User: The target is a DUF5678 domain-containing protein from Candidatus Desantisbacteria.

Target sequence: MTKPRKKSKRISNAEWIRRHLGELVDKHVGKYAIVANGEVFIGQDPVVLEEEAIRKHPGAKLTGLPIPRREDFQCAL

Starting nanobody, numbered sequentially: QVQLVESGGGSVQAGGSLRLSCAASGSSFSLLLAGWFRQAPGKEREGVAALRVDDGRTYYANSVKGRFTVSLDNAKNTVYLQMNSLKPEDTALYYCAALLLVRTDRGFEWFYDYWGQGTQVTVSA

Computed backbone of the complex, before any changes:
């Protein structure tokens, strides 16, 4: 550890997804989620979601998830 | 490149045990979910056991509760399925699957489903 953080920072997109996975599966099975700057974009078409996320958050890192289908991981969801 | 490699399948008599392993290889990745699935001839694939990495929650299909145990060795990036008290109805091709974070061809990050090739488990009466 070189030094402590000076300020609270926005969590990573991947960490956001980890924290909200249960809700995403419960409410949005079969959809896609894209996270940028702490905002999530959810819908059926990931190309549309990418375009929206880029437009609202130009230059931001995007992290996407095909929200797991019940058949693929149903025993864990 | 990330790969899932399964091992530990084989033939065993009813009442026996097997331990399946699923090693995730690659430089670096973030694991979200890992699970074991099986498919018997003429049947649809079904979930057997799974692990959520974020809270350590496990899940088991009713047909395997008390007999199978899923676990993760973070140091080895390996998911295990310990199968005890095996029955002929457990005969199937067993798959490991996981959601792993990777960089896409557009430079964004994306969680993808990765599936192993499967390992055969055969339980004789």
């Amino acid at each position: 550890m070189t030094k402590p953080r000076k300020k609270s920072k926005r969590i990573s997109n991947a960490e956001w997804i980890r924290r909200h996975l249960g809700e995403l599966v419960d409410k949005h099975v079969g959809k896609y989620a894209i996270v940028a700057n702490g905002e999530v974009f959810i819908g059926q078409d990931p190309v549309v979601l990418e375009e929206e996320a880029i437009r609202k958050h130009p230059g931001a890192k995007l992290t996407g998830l095909p929200i797991p289908r019940r058949e693929d991981f149903q025993c864990a969801l | 490149q990330v790969q899932l490699v399964e091992s530990g399948g084989g033939s065993v008599q009813a009442g026996g045990s097997l331990r399946l392993s699923c090693a995730a290889s690659g430089s670096s990745f973030s694991l979200l979910l890992a699970g074991w699935f099986r498919q018997a001839p003429g049947k649809e694939r079904e979930g057997v056991a799974a692990l959520r990495v974020d809270d350590g929650r496990t899940y088991y299909a009713n047909s395997v509760k008390g007999r199978f145990t899923v676990s993760l060795d973070n140091a080895k990036n390996t998911v295990y399925l310990q199968m005890n008290s095996l029955k002929p109805e457990d005969t199937a091709l067993y798959y490991c699957a996981a959601l792993l974070l990777v960089r896409t061809d557009r430079g964004f990050e994306w969680f993808y489903d990765y599936w192993g090739q499967g390992t055969q488990v055969t339980v004789s009466a």

Reply: Every structure here, and every rise, fall or lack of change in binding, is a computational estimate rather than a measurement.

User: The first round changes the binder's aspartate 54 to glycine and glycine 107 to arginine. What happens?

Reply: Asp54 in CDR2 rests against target Arg18, while Gly107 in CDR3 has no lasting contact. Computed binding goes up, making this the parent for the next round. Gly54 only grazes Arg18, but Arg107 meets target Gly59 and forms a backbone hydrogen bond with Leu62. Elsewhere, salt bridges to target Glu50 and Asp72 disappear, while packing on Ile17 and Leu21 increases. Better CDR3 anchoring may help, though neither mutation is isolated.

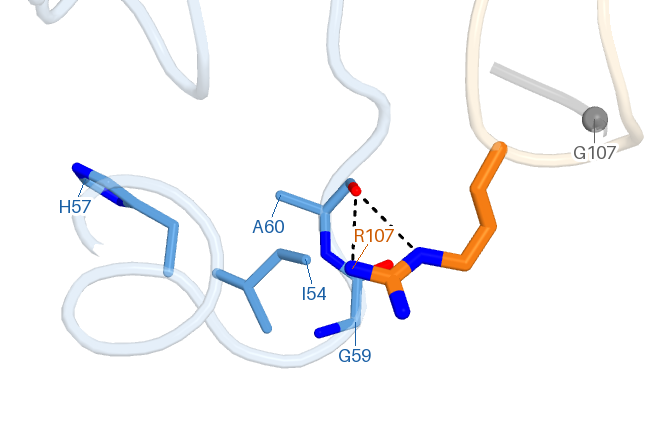
Glycine 107 to arginine near target Ile54, Gly59 and Ala60, with the old binder overlaid on the new pose, the old side chain gray, the new orange and target residues blue. Dashes in these pictures mark polar contacts in a single prediction; the text counts only contacts that most of the models share.

User: What about leucine 32 to arginine with glutamate 109 to tyrosine?

Reply: Leu32 in CDR1 nestles against target Ile17, Arg18, Leu21 and Leu65. Glu109 in CDR3 forms a salt bridge with target Lys61, hydrogen-bonds to Thr63 and pairs backbones with Leu62 and Gly64. Predicted binding is far weaker, and no reliable pose emerges. Arginine plausibly suits that largely oily, Arg18-flanked patch poorly, but the tyrosine could also contribute.

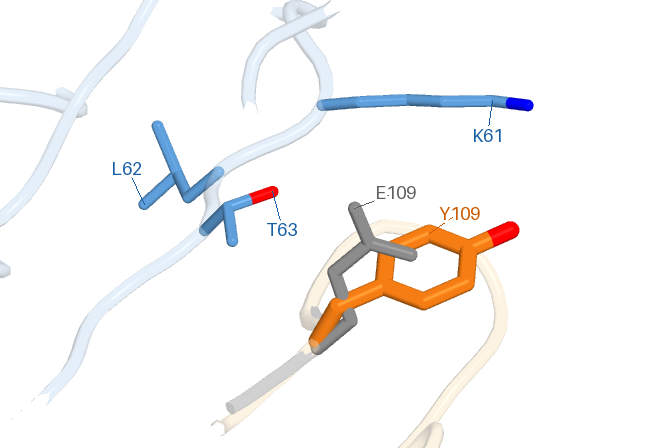
Glutamate 109 to tyrosine beside target Lys61, Leu62 and Thr63.

User: And leucine 31 to methionine with glutamate 109 to arginine?

Reply: Leu31 in CDR1 just brushes target Arg18, and Glu109 bridges to target Lys61. Predicted affinity is about the same, so the parent stays. Met31's backbone hydrogen-bonds to Arg18. Arg109 puts a like charge near Lys61 but keeps the backbone pairing, suggesting that this pairing matters more than the salt bridge.

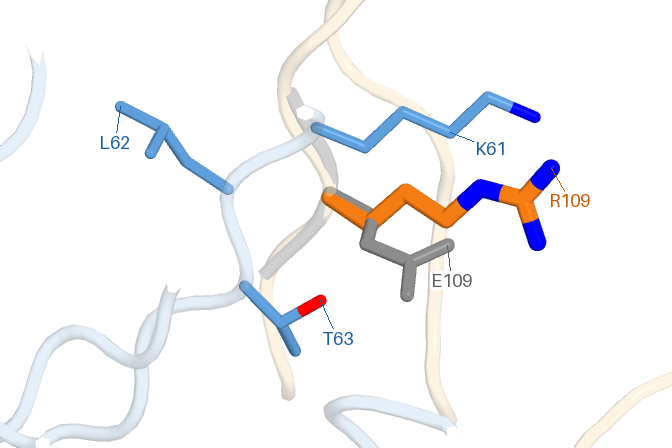
Glutamate 109 to arginine beside target Lys61, Leu62 and Thr63.

User: What does arginine 107 to proline do?

Reply: Arg107 touches target Gly59 and bonds backbone to backbone with Leu62. The mutation is predicted to impair binding severely, leaving no trustworthy pose. Proline lacks an amide hydrogen and restricts the backbone, so it probably disrupts the loop's pairing with the target strand.

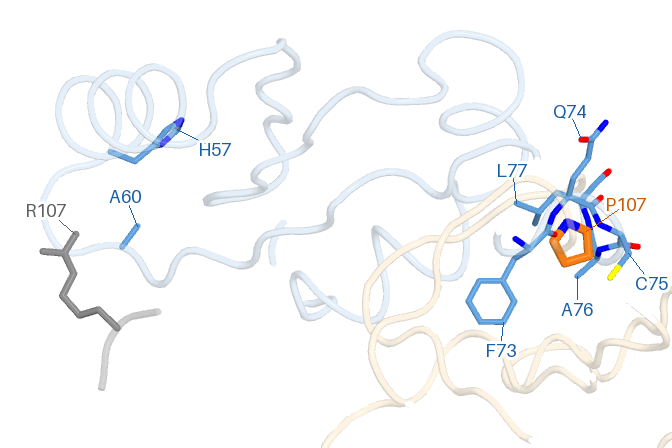
Arginine 107 to proline, overlaid on the parent's pose, with target His57, Ala60 and Phe73 through Leu77.

User: Next is glutamate 109 to isoleucine with phenylalanine 111 to glutamine.

Reply: Glu109 lies along target Lys61 through Gly64. Phe111, also in CDR3, covers target Ala14, Ile17 and Leu65 and pairs backbones with Gly64. This variant is much less likely to bind, by the model, and its placement is uncertain. Putting a polar amide on that hydrophobic surface is a plausible cause, though the mutations cannot be separated.

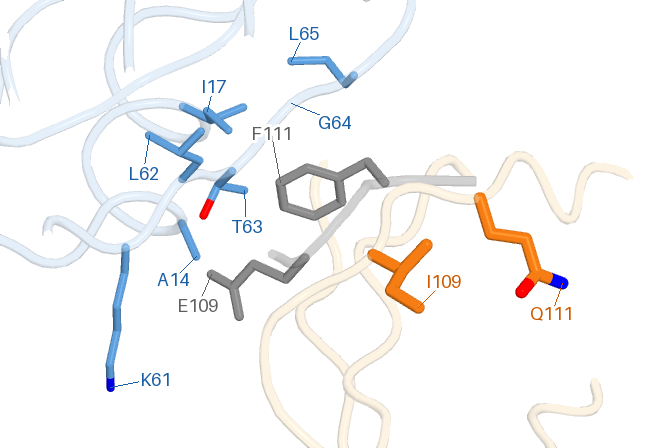
Glutamate 109 to isoleucine and phenylalanine 111 to glutamine, with target Ala14, Ile17 and Lys61 through Leu65.

User: How about leucine 32 to arginine with glutamate 109 to methionine?

Reply: Leu32 sits in the patch around target Leu21, and Glu109 reaches target Lys61 and Thr63. Computed binding goes down sharply, without a dependable pose. Arg32 is shared with the second round, and position 109 has tolerated a charge reversal, so suspicion falls on Arg32, without proof.

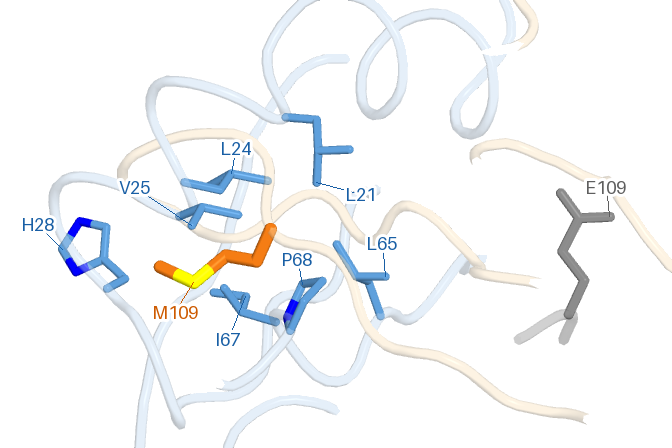
Glutamate 109 to methionine, overlaid on the parent's pose, with target Leu21, Leu24, Val25 and Leu65.

User: What happens with leucine 31 to tyrosine?

Reply: Leu31 makes only glancing contact with target Arg18. Predicted binding is stronger, and this becomes the parent. Tyr31 hardly touches Arg18 either, so its own contacts do not explain the gain. The effect may be indirect, since the binder's Leu99, Leu101 and Thr104 now reach target Pro68, Thr63 and Lys61, respectively.

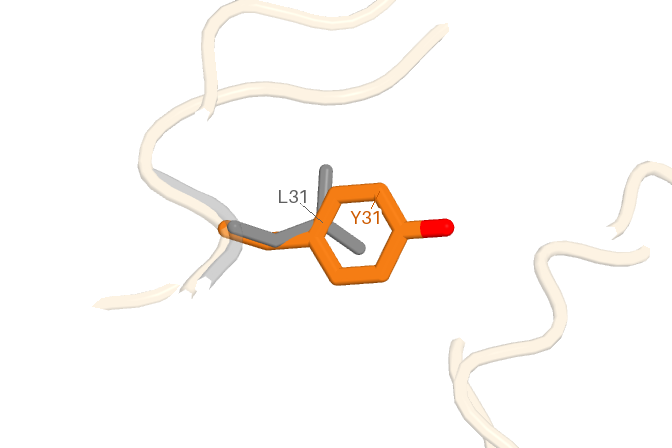
Leucine 31 to tyrosine, with no target residue near enough to draw.

User: And phenylalanine 108 to isoleucine with tyrosine 112 to lysine?

Reply: Both are in CDR3, where Phe108 leans on target Glu50, Ile54 and Leu62, and Tyr112 has no persistent contact. Predicted affinity is higher, so both mutations carry forward. Ile108 trades target Ile54 for Ile34, and the backbone of binder Arg106 gains a hydrogen bond to target Lys61, while some peripheral packing goes. The smaller, branched side chain may fit better, but Lys112, though it makes no steady contact, could also contribute.

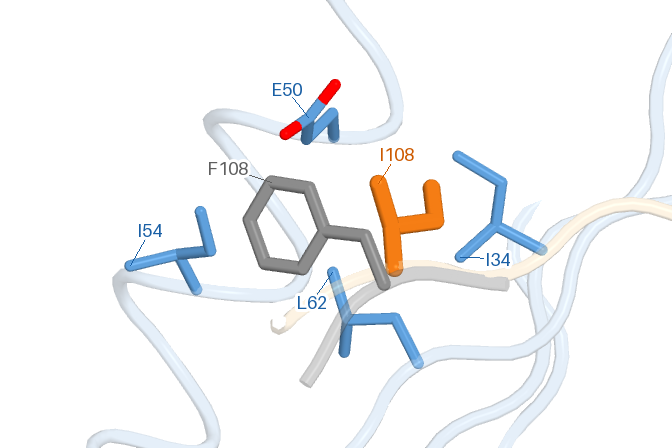
Phenylalanine 108 to isoleucine among target Ile34, Glu50, Ile54 and Leu62.

User: What about tyrosine 31 to glutamate with phenylalanine 111 to leucine?

Reply: In this parent, Tyr31's backbone hydrogen-bonds to target Arg18, and Phe111 spans target Ala14, Ile17, Thr63 and Leu65. The pair is predicted to impair binding greatly. Glu31 keeps the hydrogen bond, but Leu111 no longer reaches Ala14 or Thr63, and binder Leu32 loses target Leu21 and Leu65. Thinner hydrophobic packing is the likely cost.

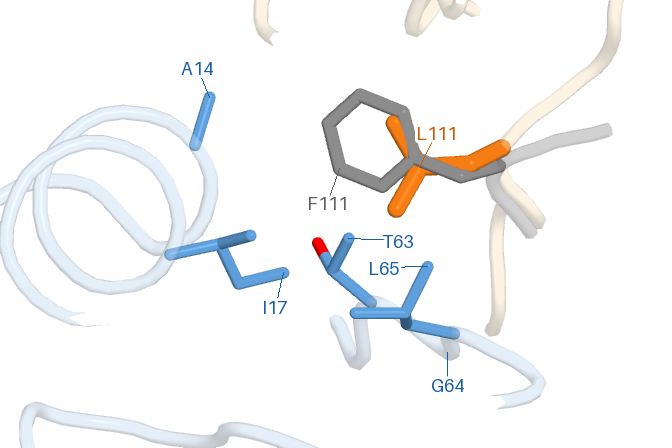
Tyrosine 31's partner mutation, phenylalanine 111 to leucine, with target Ala14, Ile17, Thr63 and Leu65.

User: Then tyrosine 59 to aspartate with alanine 97 to phenylalanine?

Reply: Tyr59 in CDR2 rests on target Ala76, and Ala97 at the base of CDR3 has no regular partner. Computed binding is essentially unchanged, and the parent is kept. Asp59 touches target Gln74 and hydrogen-bonds to the Cys75 backbone, while Phe97 skims Asp72. This edge of the interface seems permissive.

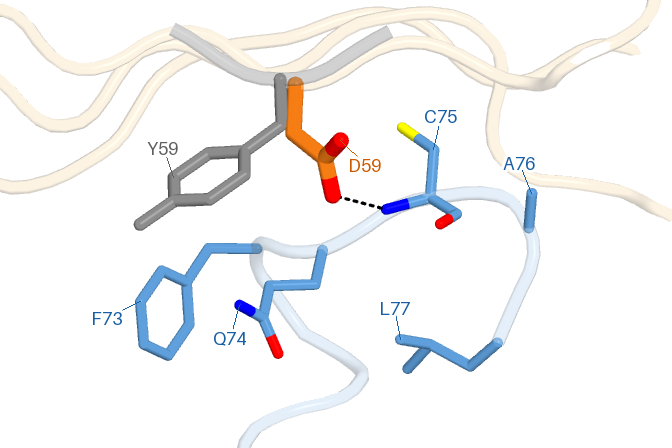
Tyrosine 59 to aspartate beside target Gln74, Cys75 and Ala76.

User: What does phenylalanine 111 to asparagine do?

Reply: Phe111 fills the space between target Ala14, Ile17, Thr63 and Leu65. Predicted affinity is much lower. Asn111 keeps the backbone pairing with target Gly64 and adds another hydrogen bond to it, but loses the ring's packing. Polar bonding apparently cannot replace that hydrophobic cover.

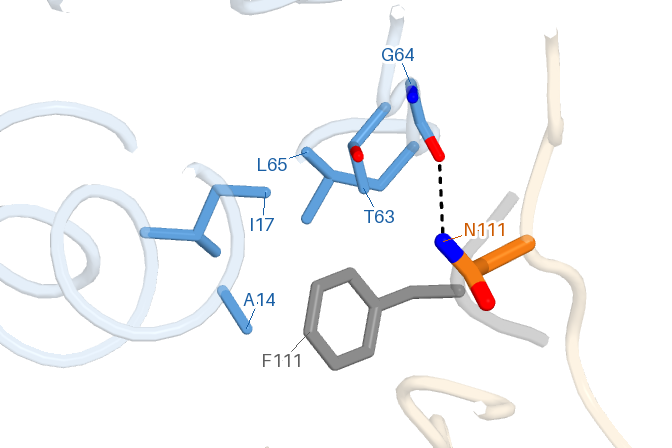
Phenylalanine 111 to asparagine, with target Ala14, Ile17, Gly64 and Leu65.

User: And tyrosine 31 to glycine with leucine 33 to proline?

Reply: Tyr31 bonds to target Arg18 through its backbone, and Leu33 in CDR1 contacts target Leu21, Phe73 and Leu77. By the model, the variant is far less likely to bind. Gly31 loses the hydrogen bond, Pro33 exchanges Leu77 for Ala76, and binder Leu32 slips off target Leu21 and Leu65. Either mutation could distort CDR1, glycine through flexibility and proline through constraint.

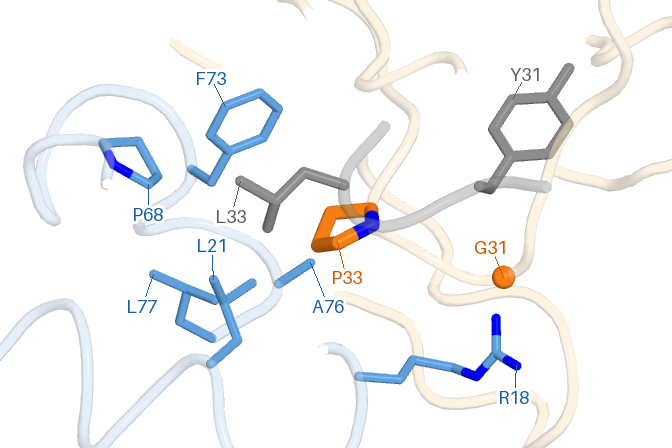
Tyrosine 31 to glycine and leucine 33 to proline, with target Arg18, Leu21, Phe73 and Leu77.

User: How about leucine 101 to glutamine with arginine 107 to phenylalanine?

Reply: Leu101 in CDR3 lies against target Thr63. Arg107 now touches target Ile54 and Gly59 and hydrogen-bonds to the backbones of Ala60 and Leu62. Computed binding goes down. Gln101 only skims Ala14 and Thr63, while Phe107 packs more broadly and keeps the Leu62 bond but loses the one to Ala60. Either the reduced packing at 101 or the missing hydrogen bond could be responsible.

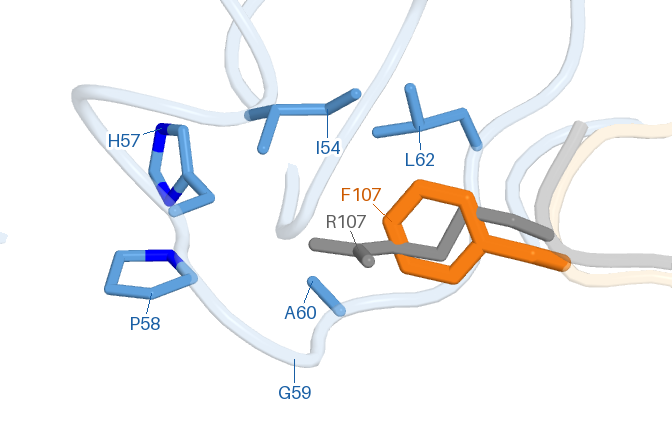
Arginine 107 to phenylalanine near target Ile54, Gly59, Ala60 and Leu62.

User: What about phenylalanine 111 to leucine by itself?

Reply: Phe111 contacts target Ala14, Ile17, Thr63 and Leu65. Predicted binding is much weaker. Leu111 again misses Ala14 and Thr63, and binder Leu32 loses target Leu65. This mutation alone suffices for a large drop, suggesting that the site needs the ring's size and shape as well as its hydrophobicity.

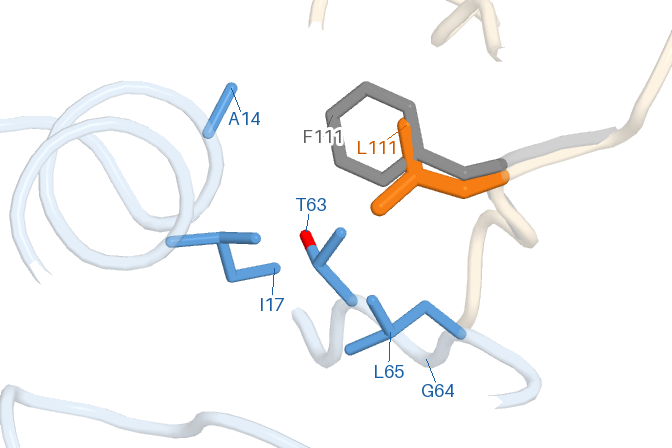
Phenylalanine 111 to leucine among target Ala14, Ile17, Thr63 and Leu65.

User: Next is leucine 101 to tryptophan with threonine 104 to isoleucine.

Reply: Leu101 touches target Thr63, and the backbone of Thr104 in CDR3 hydrogen-bonds to target Lys61. Computed binding goes down steeply. Trp101 additionally reaches target Ala14, but Ile104 loses contact, and binder Arg106 and Glu109 also lose their bonds to Lys61. The loop may be reshaped by either mutation.

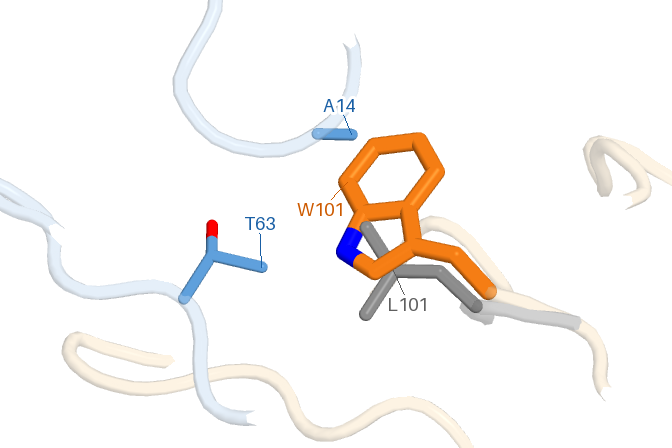
Leucine 101 to tryptophan beside target Ala14 and Thr63.

User: And leucine 32 to isoleucine with alanine 50 to valine?

Reply: Leu32 contacts target Ile17, Arg18, Leu21 and Leu65, and Ala50 in CDR2 touches target Ala76. Together these are predicted to impair binding. Ile32 no longer reaches Leu65, and Val50 meets Phe73 instead of Ala76. Leucine's shape may suit the patch better, though the valine could share the blame.

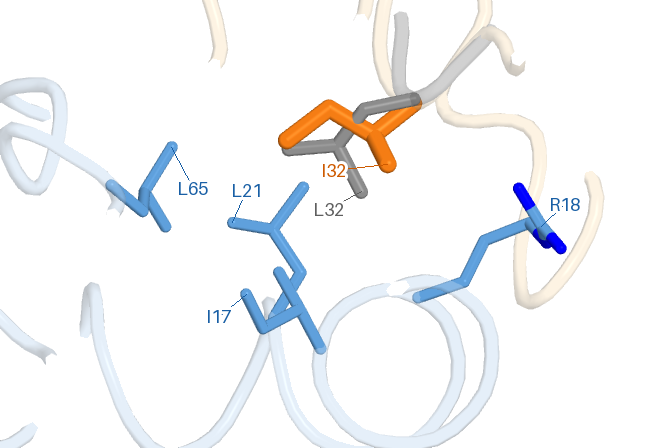
Leucine 32 to isoleucine, with target Ile17, Arg18, Leu21 and Leu65.

User: What happens with tyrosine 31 to glutamine and threonine 104 to isoleucine?

Reply: The backbones of Tyr31 and Thr104 hydrogen-bond to target Arg18 and Lys61, respectively. Predicted affinity is lower. Both bonds vanish, and new ones to target Thr63 and Glu50 appear not to compensate. As in the other Ile104 variant, binder Arg106 releases Lys61, hinting that threonine supports this turn.

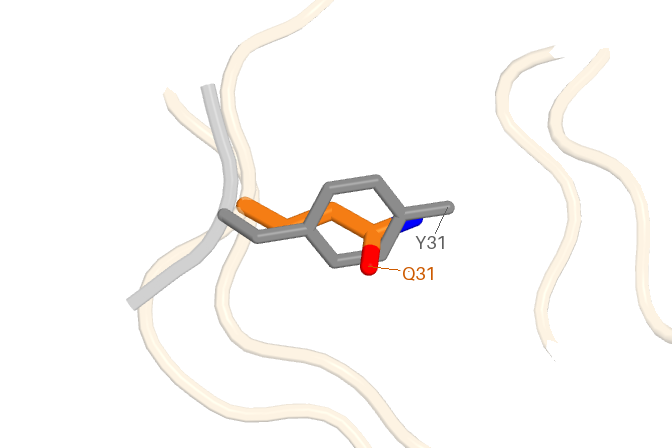
Tyrosine 31 to glutamine, with no target residue close enough to show.

User: What about leucine 32 to glutamate with alanine 98 to valine?

Reply: Leu32 lies on target Ile17, Arg18, Leu21 and Leu65, while Ala98 in CDR3 has no steady contact. The variant is less likely to bind, by the model. Glu32 forms a salt bridge with Arg18 but gives up the hydrophobic contacts, Val98 grazes target Phe73, and the pose shifts. Even a complementary charge seems a poor trade for leucine's packing, though Val98 is not tested separately.

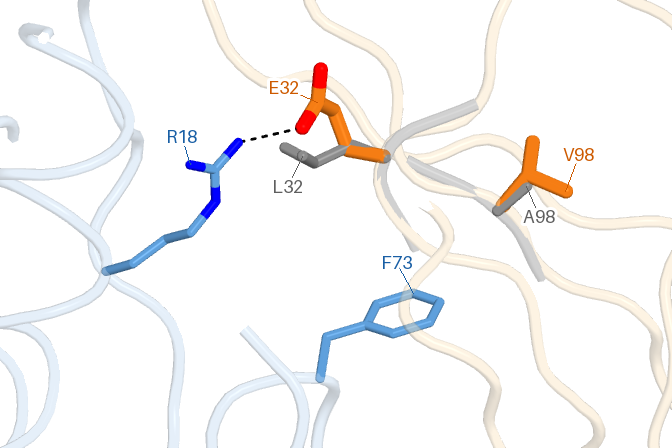
Leucine 32 to glutamate and alanine 98 to valine near target Arg18 and Phe73, with the old binder overlaid on the new pose.

User: Which design is best overall, and what does this target want?

Reply: The best is the parent from the eighth round, carrying leucine 31 to tyrosine, aspartate 54 to glycine, glycine 107 to arginine, phenylalanine 108 to isoleucine and tyrosine 112 to lysine. Its predicted binding is far stronger than the starting nanobody's, and its interface is modelled with confidence.

Final sequence: QVQLVESGGGSVQAGGSLRLSCAASGSSFSYLLAGWFRQAPGKEREGVAALRVGDGRTYYANSVKGRFTVSLDNAKNTVYLQMNSLKPEDTALYYCAALLLVRTDRRIEWFKDYWGQGTQVTVSA

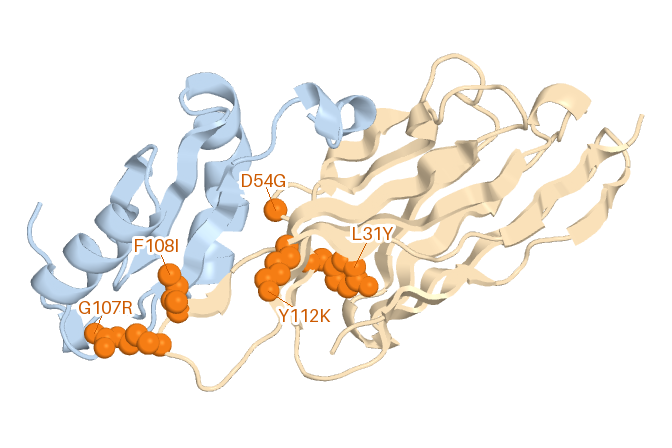
The final complex, with the target pale blue, the binder pale orange and side chains that differ from the start as orange spheres.

The predictions favor a CDR3 that pairs backbones with target Leu62 and Gly64 through binder positions 107, 109 and 111, flanked by hydrophobic side chains. Phenylalanine at 111 is the clearest requirement. Isoleucine suits 108, and Trp110, never mutated, lies across target Tyr32, Ile34, Pro46 and Gly64 through Pro66. Arg107 and Thr104 appear to secure the loop near target Ala60 and Lys61.

In CDR1, they favor tyrosine at 31 and leucines at 32 and 33, the leucines covering target Ile17, Leu21, Leu65 and Phe73. Binder positions 59 and 97 look more forgiving, as does the charge at 109. They disfavor smaller or polar residues at 111, proline at 107 and, on evidence from paired mutations, charge at 32, proline at 33 and isoleucine at 104.